The target is a bacterial thiamin pyrophosphokinase.

Target sequence: MPKGQHTVEKDKSYPYISFIPMTDDVELSLAGFKYNLARQMLNIGSTLTISNEIESLQAKVTVHDGLILQIRSTDLN

Starting nanobody, numbered sequentially along the chain: DVQLVESGGGLVQPGGSLRLSCAASGRLSNVLVMGWFRQAPGKAREFVVAIDRSGRTHDAVSLEGRFTISRDNAKNTVYLQINSLRPEDTAVYYCASVSFTDTYVGGMRLLRRYWGQGTLVTVSS

This is the structural model for those sequences.
């Protein structure tokens, strides 16, 4: 996901969504998620990369800086 | 925990091709994504390409599709095919993975990243 605002939607087949920093100095906001973020700074070694869930019909991801990878998943444990 | 071992680095000529391997072992059931980063001398570690559990690939746009990831699930190994090699591709190439942990903070499930030791690729310089 490049810099900018992105809309994401629920996927019944893949209920979990993770955002993984791919550069240092990622700045990220999440709205409409179970666990929201407000301009959170992340680095490539950050342990605060989370498995999240979308609560709204549509949620918003804002990448203020850096590069982030979005991965959808099921509960694997 | 996950252990990653890269192989296949070496000296190649410009315009050549090389395939790197990353053998994974340990707790693989929790691995969410595997991929490759590289670090050229004096530069920050740079994302190259990744593959998730579904087989979807993600690559850095700046690398113009010269880098292809594939996976052999029977061997728990991912590969990086590097084509049309250029001197600026000279770097240490690192395999990386991201796994779910059993740790929750405020109801959030934490992820953890693991790195291999790296394998050096030198393009005729």
């Amino acid at each position: 996901m490049p810099k900018g605002q992105h809309t994401v939607e629920k996927d019944k087949s893949y209920p979990y969504i993770s955002f993984i920093p791919m550069t240092d100095d990622v700045e990220l906001s999440l709205a409409g998620f179970k666990y929201n973020l407000a301009r959170q700074m992340l680095n490539i070694g950050s342990t605060l990369t989370i498995s999240n869930e979308i609560e709204s019909l549509q949620a918003k991801v804002t990448v203020h800086d850096g590069l982030i990878l979005q991965i959808r998943s099921t509960d694997l444990n | 925990d996950v252990q990653l071992v890269e192989s296949g680095g070496g000296l190649v000529q410009p315009g050549g091709s090389l395939r790197l391997s990353c053998a994974a072992s340990g707790r693989l059931s929790n691995v969410l994504v595997m991929g490759w980063f590289r670090q050229a001398p004096g530069k920050a570690r740079e994302f190259v390409v990744a593959i998730d559990r579904s087989g979807r690939t993600h690559d850095a746009v700046s690398l113009e599709g010269r880098f292809t990831i594939s996976r052999d699930n029977a061997k728990n190994t991912v590969y990086l095919q590097i084509n049309s090699l250029r001197p600026e591709d000279t770097a240490v190439y690192y395999c990386a993975s991201v796994s779910f942990t059993d740790t929750y903070v405020g109801g959030m499930r934490l992820l953890r990243r693991y790195w291999g030791q790296g394998t050096l690729v030198t393009v005729s310089s």

All structures and changes in binding described here are computational predictions, not measurements.

Trial 1 makes the mutation R109P in CDR3, where the binder's Arg109 forms a backbone hydrogen bond with target Ser51 and a salt bridge with Asp75. The variant scores level with the starting design, which remains the reference. Proline packs on target Ser51 and Leu76, while binder Arg53 takes over the salt bridge, possibly offsetting the loss.

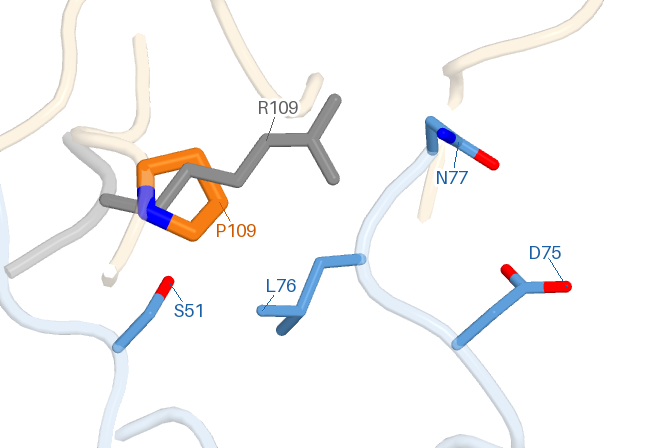
R109P beside target Ser51, Asp75 and Leu76, with the old side chain gray, the new one orange and target residues blue. Dashes in these pictures mark polar contacts in a single prediction; the description keeps to bonds found in a majority of the models.

Trial 2 combines M108I, R109N and L111W in CDR3. Binder Met108 packs on target Tyr35 and Ile50, Arg109 holds Ser51 and Asp75, and Leu111 packs on Thr49 and Ile50 while bonding to the Thr49 backbone. The modelled interface deteriorates sharply. No reliable pose emerges, so crowding by tryptophan is only a conjecture.

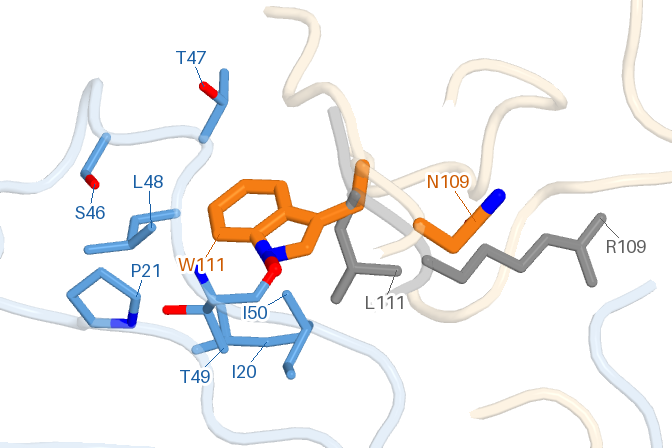
L111W and R109N near target Ile20, Thr49 and Ile50.

Trial 3 introduces D52Y, F100S and G107R. Asp52 in CDR2 rests on target Ile71, while in CDR3 Phe100 grazes the target around Ser51 and Gly107 grazes Tyr35. The design scores far below the reference, and its placement is too uncertain to reveal why.

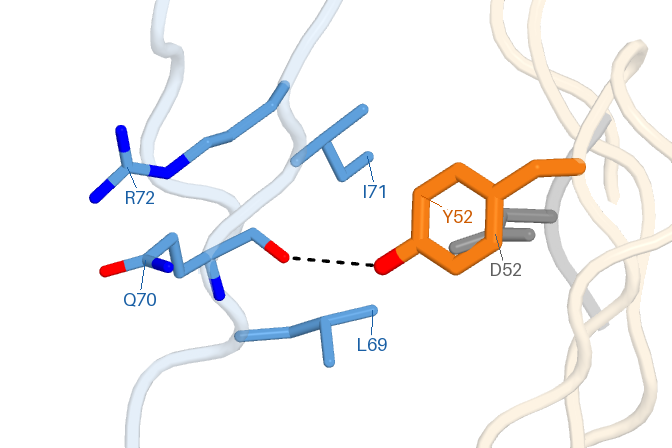
D52Y near target Leu69 and Ile71.

Trial 4 tests R27Y, A50G and L111G. Arg27 in CDR1 has no stable contact, Ala50 in CDR2 brushes target Leu69, and Leu111 lies against target Thr49 and Ile50. Predicted binding is essentially unchanged, and the reference stays. Gly111 bonds to the target backbone at Thr47 instead, and binder Met108 reaches Thr49, perhaps compensating for the missing leucine. The salt bridge from binder Arg109 disappears, again suggesting it is dispensable.

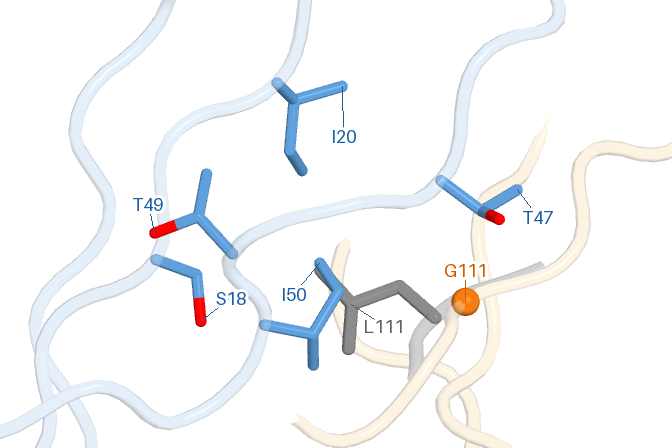
L111G near target Thr47, Thr49 and Ile50.

Trial 5 makes L32H, F100V and L111T, replacing the CDR1 leucine on target Ile71, the loosely engaged Phe100 and the leucine on target Thr49 and Ile50. The variant is predicted to bind much more weakly. Polar groups may suit these hydrophobic contacts poorly, but there is no dependable pose to confirm this.

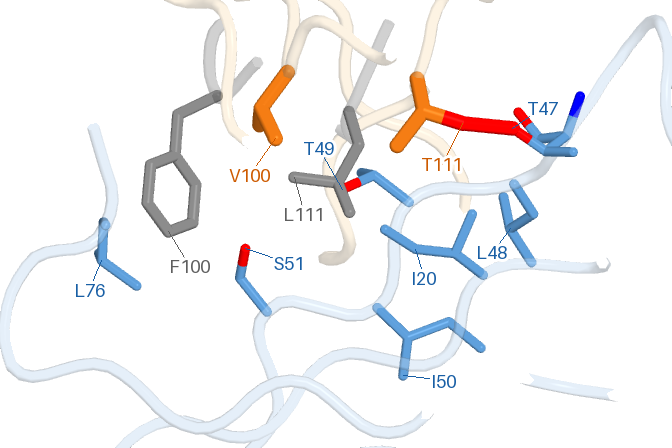
L111T and F100V near target Thr49, Ile50 and Ser51.

Trial 6 combines R109D, L111F and R113G. Binder residues 109 and 111 bond to the backbone of target Ser51 and Thr49, while Arg113 in CDR3 packs on target Ile44 and bonds to the backbone of Pro21 and Ile44. The modelled interaction gets far weaker, with no settled pose. Aspartate could repel target Asp75, and glycine leaves no side chain to cover Ile44.

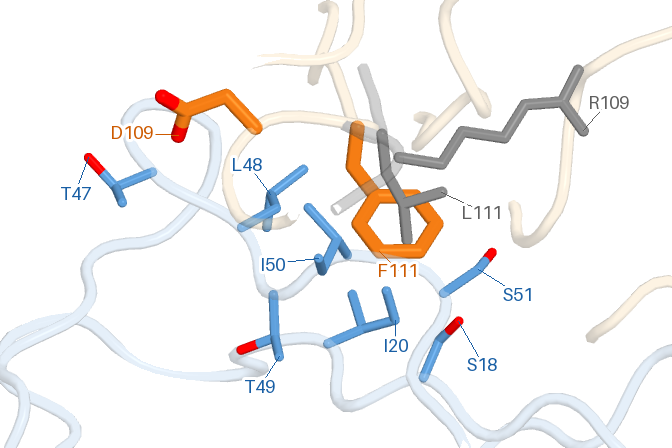
L111F and R109D near target Thr49, Ile50 and Ser51.

Trial 7 introduces A50V, G107Y and L111H, enlarging small residues that skim target Leu69 and Tyr35 and replacing the leucine on Thr49 and Ile50. This set is predicted to diminish binding greatly. The complex cannot be modelled with confidence, leaving the cause unresolved.

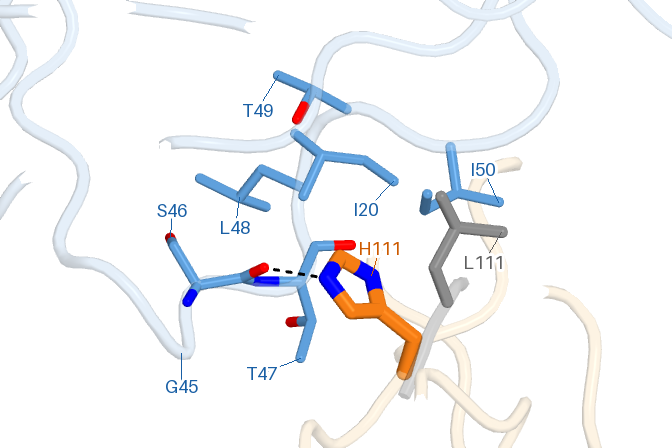
L111H near target Ile20, Thr49 and Ile50.

Trial 8 makes R113Y alone, replacing the arginine that contacts target Pro21 and Ile44. The modelled interface improves, and this design becomes the reference. Tyrosine keeps a hydrogen bond to the Pro21 backbone and packs across target Ile20, Ile44 and Gly45, while binder His58 gains contact with Ile71. An aromatic ring probably covers this nonpolar patch better than a flexible, charged side chain.

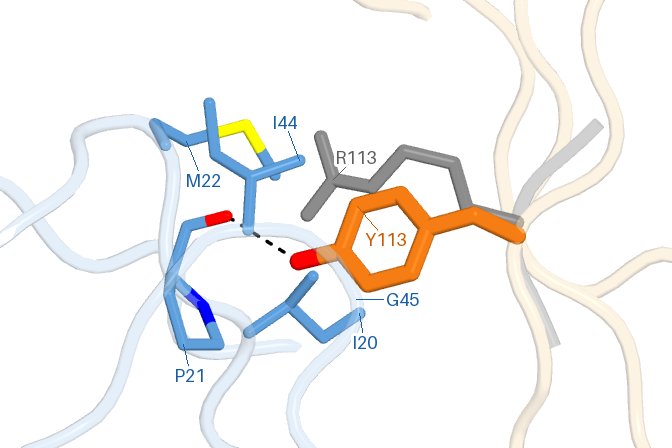
R113Y beside target Ile20, Pro21, Ile44 and Gly45.

Trial 9 tests D52N, Y104V and L110V. Binder Asp52 touches target Ile71, and in CDR3 Tyr104 has no lasting contact while Leu110 packs on target Ile50. The variant scores below the reference. Asn52 leaves the target and the shorter Val110 only skims Ile50, so lost packing is a plausible cause.

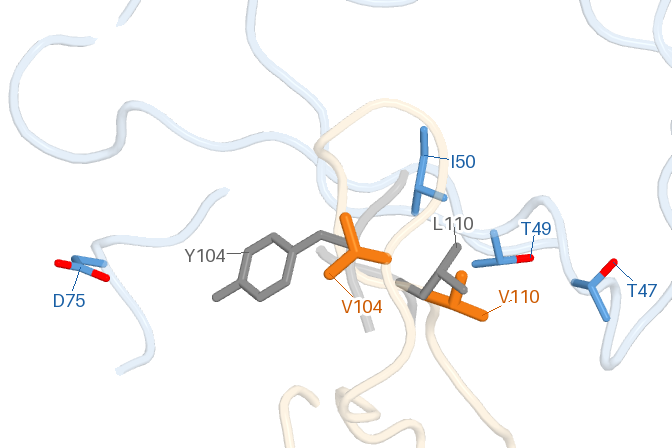
L110V and Y104V, with target Thr47, Ile50 and Asp75.

Trial 10 combines S29E, M108L and L110K. Ser29 in CDR1 makes no steady contact, Met108 now spans target Lys34, Tyr35 and Ile50 through Glu53, and Leu110 sits on target Ile50. The design is predicted to bind more tightly, and all three mutations enter the reference. Glu29 stays clear of the target, and Leu108 keeps most of the methionine's contacts. Lys110 packs on target Thr47 and Ile50 and bonds to the Thr47 backbone. Its longer reach may help, although its effect is not isolated.

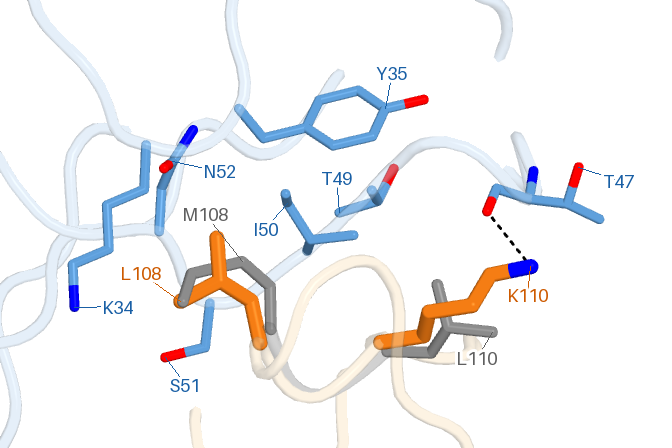
M108L and L110K near target Lys34, Thr47, Ile50 and Asn52.

Trial 11 introduces L32V, D52E and L108Y. Binder Leu32 packs on target Ile71, Asp52 now only brushes it, and Leu108 contacts target Lys34, Ile50, Asn52 and Glu53. The modelled interface deteriorates markedly. The nanobody shifts, Glu52 replaces residue 32 against Ile71, and Tyr108 moves to target Thr49 and Ile50. Hydrogen bonds from binder Arg109 and Lys110 are lost, suggesting that CDR3 is displaced.

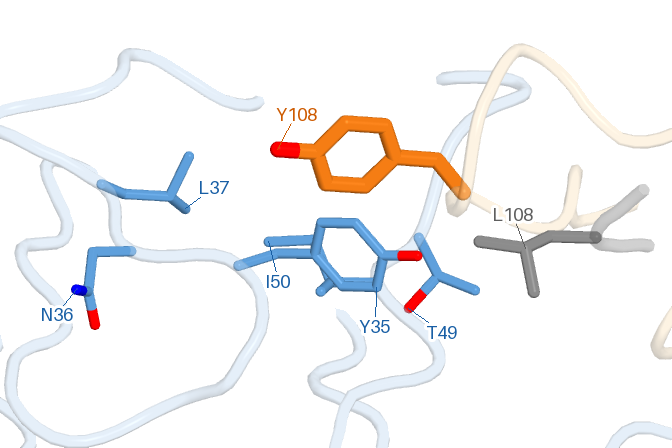
L108Y near target Tyr35, Thr49 and Ile50, with the old binder laid onto the new pose.

Trial 12 makes L32W, L111F and Y113I, at binder residues that cover target Ile71, the Ile20, Thr49 and Ile50 cluster, and the Ile44 patch, respectively. The result scores far below the reference. In a shifted pose, Trp32 retains Ile71, but Phe111 loses the backbone bond to Thr49, and Ile113 gives up Ile20 and Gly45. The framework contacts also rearrange, so shape appears to matter beyond hydrophobicity.

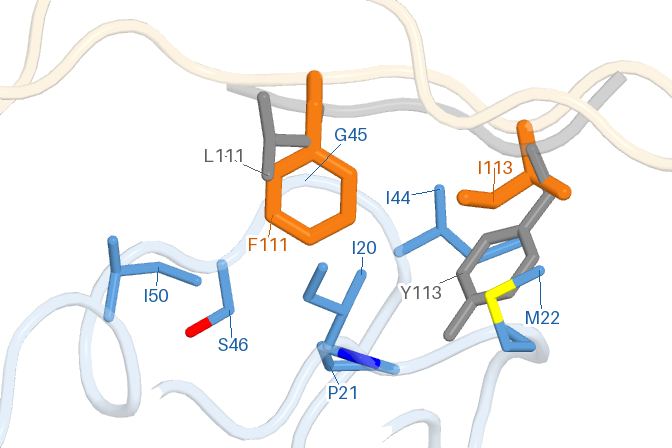
L111F and Y113I near target Ile20, Ile44 and Ile50, with the old binder superposed on the new pose.

Trial 13 tests V98S, F100L and L111I in CDR3. Val98 rests on target Ile20, Phe100 on Ser51, and Leu111 on Ile20, Thr49 and Ile50. Predicted binding is greatly diminished. Ser98 still meets Ile20, but Leu100 hardly reaches the target, and Ile111 packs only on Thr49, without the backbone bond. Branching close to the backbone may fit poorly at position 111.

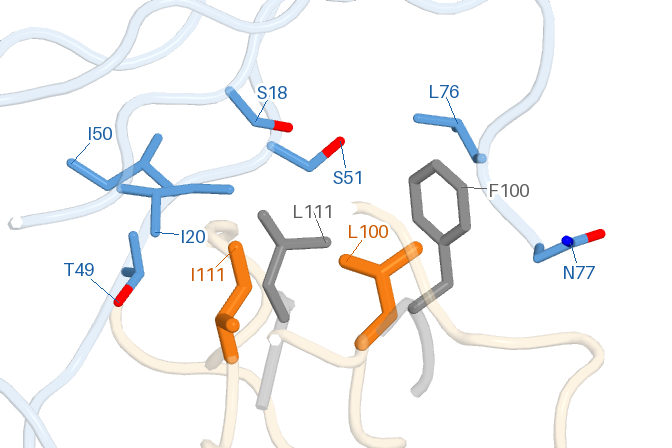
L111I and F100L near target Ile20, Thr49 and Ser51.

Trial 14 combines F100P, L108I and L111G, changing binder residues on target Ser51, on Lys34 and its neighbors, and on Ile20, Thr49 and Ile50. The modelled interaction gets weaker. The pose moves, with Pro100 making little contact, Ile108 sliding to target Tyr35, Leu48 and Thr49, and Gly111 bonding to Thr47. Since Gly111 was tolerated in trial 4, its partners or the changed background probably contribute.

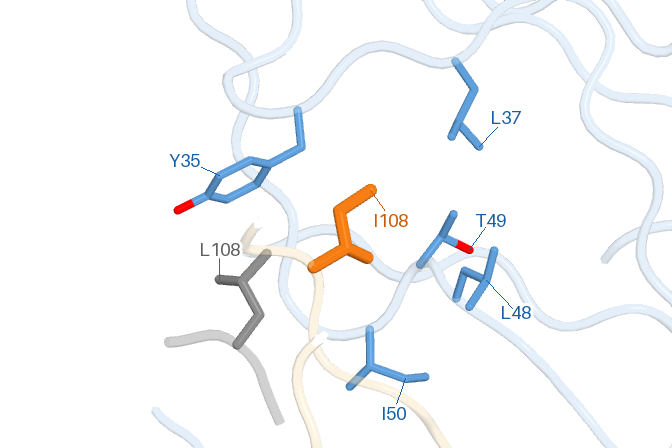
L108I near target Tyr35, Leu48 and Thr49, with the old binder overlaid on the new pose.

Trial 15 introduces V98Y, L108Q and Y113L. Binder Val98 and Tyr113 share target Ile20, and Leu108 lies between target Lys34 and Ile50. The variant is predicted to bind far more weakly. The binder repositions, Tyr98 extends to target Gly45, Leu113 loses Ile20, and Gln108 is nearly detached. Reduced nonpolar packing and loss of the backbone bond to target Ser51 are likely contributors.

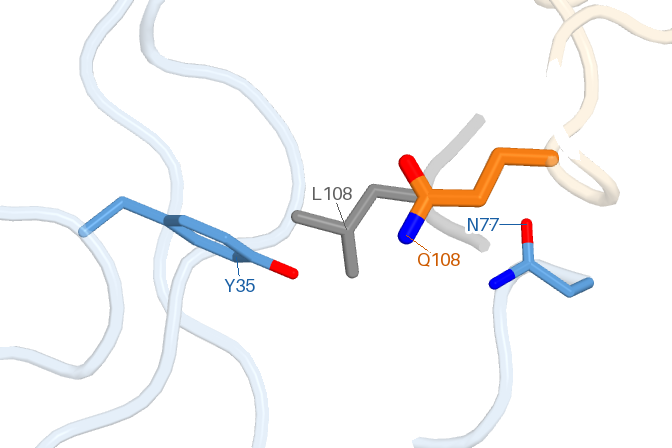
L108Q near target Tyr35 and Asn77, with the old binder laid onto the new pose.

Trial 16 makes E29S, F100V and Y113F. Binder Glu29 has no stable contact, Phe100 packs on target Ser51, and Tyr113 covers target Ile20, Ile44 and Gly45 while bonding to Pro21. The modelled interface improves greatly, making this the reference. The restored Ser29 bonds to the backbone of target Asn77, and Val100 keeps Ser51. Phe113 retains the ring's packing, suggesting that the hydroxyl is unnecessary. Binder Leu32 and Arg53 gain target Leu76, and Arg109 regains Asp75, although Lys110 loses its hydrogen bond. No single mutation can be credited.

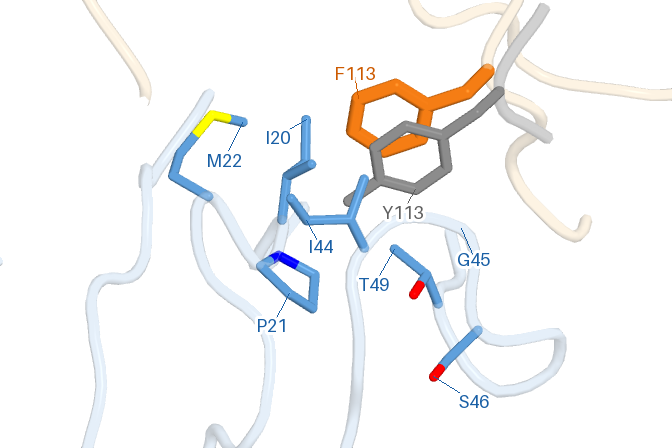
Y113F beside target Ile20, Ile44 and Gly45.

The trial 16 design is the best overall. It carries F100V, M108L, L110K and R113F, scores far above the start and has a confidently modelled interface.

Final sequence: DVQLVESGGGLVQPGGSLRLSCAASGRLSNVLVMGWFRQAPGKAREFVVAIDRSGRTHDAVSLEGRFTISRDNAKNTVYLQINSLRPEDTAVYYCASVSVTDTYVGGLRKLRFYWGQGTLVTVSS

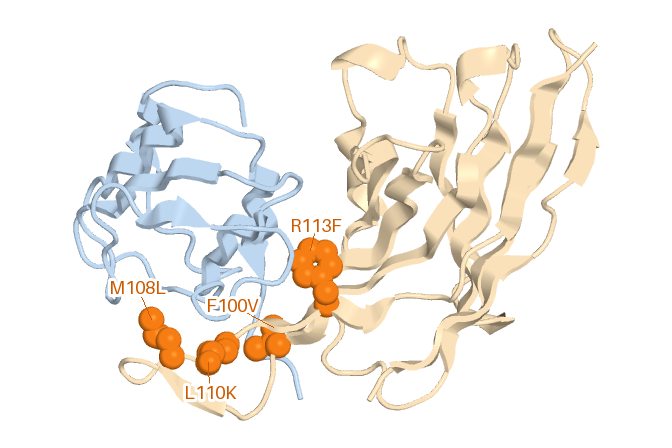
The final complex, with the target pale blue, the binder pale orange and side chains that differ from the start as orange spheres.

The predictions favor a binder that covers the target's nonpolar patches while CDR3 residues 109 and 111 bond to the backbone of target Ser51 and Thr49. The clearest preference is an aromatic ring at binder position 113, over target Ile20, Ile44 and Gly45. The best design also places leucines at 108 and 111 around target Ile50, a long side chain at 110, and valines at 98 and 100. Binder Leu32 and His58 cover target Ile71, Ser29 meets Asn77, and framework Phe37, Phe47 and Trp115 cover target Met22, Leu67 and Ile44. The salt bridge from position 109 appears optional.

The predictions argue against replacing Leu32, putting bulky or branched alternatives to leucine at 108 or 111, or removing the ring at 113. These cautions are tentative, because each such change was tested alongside other mutations.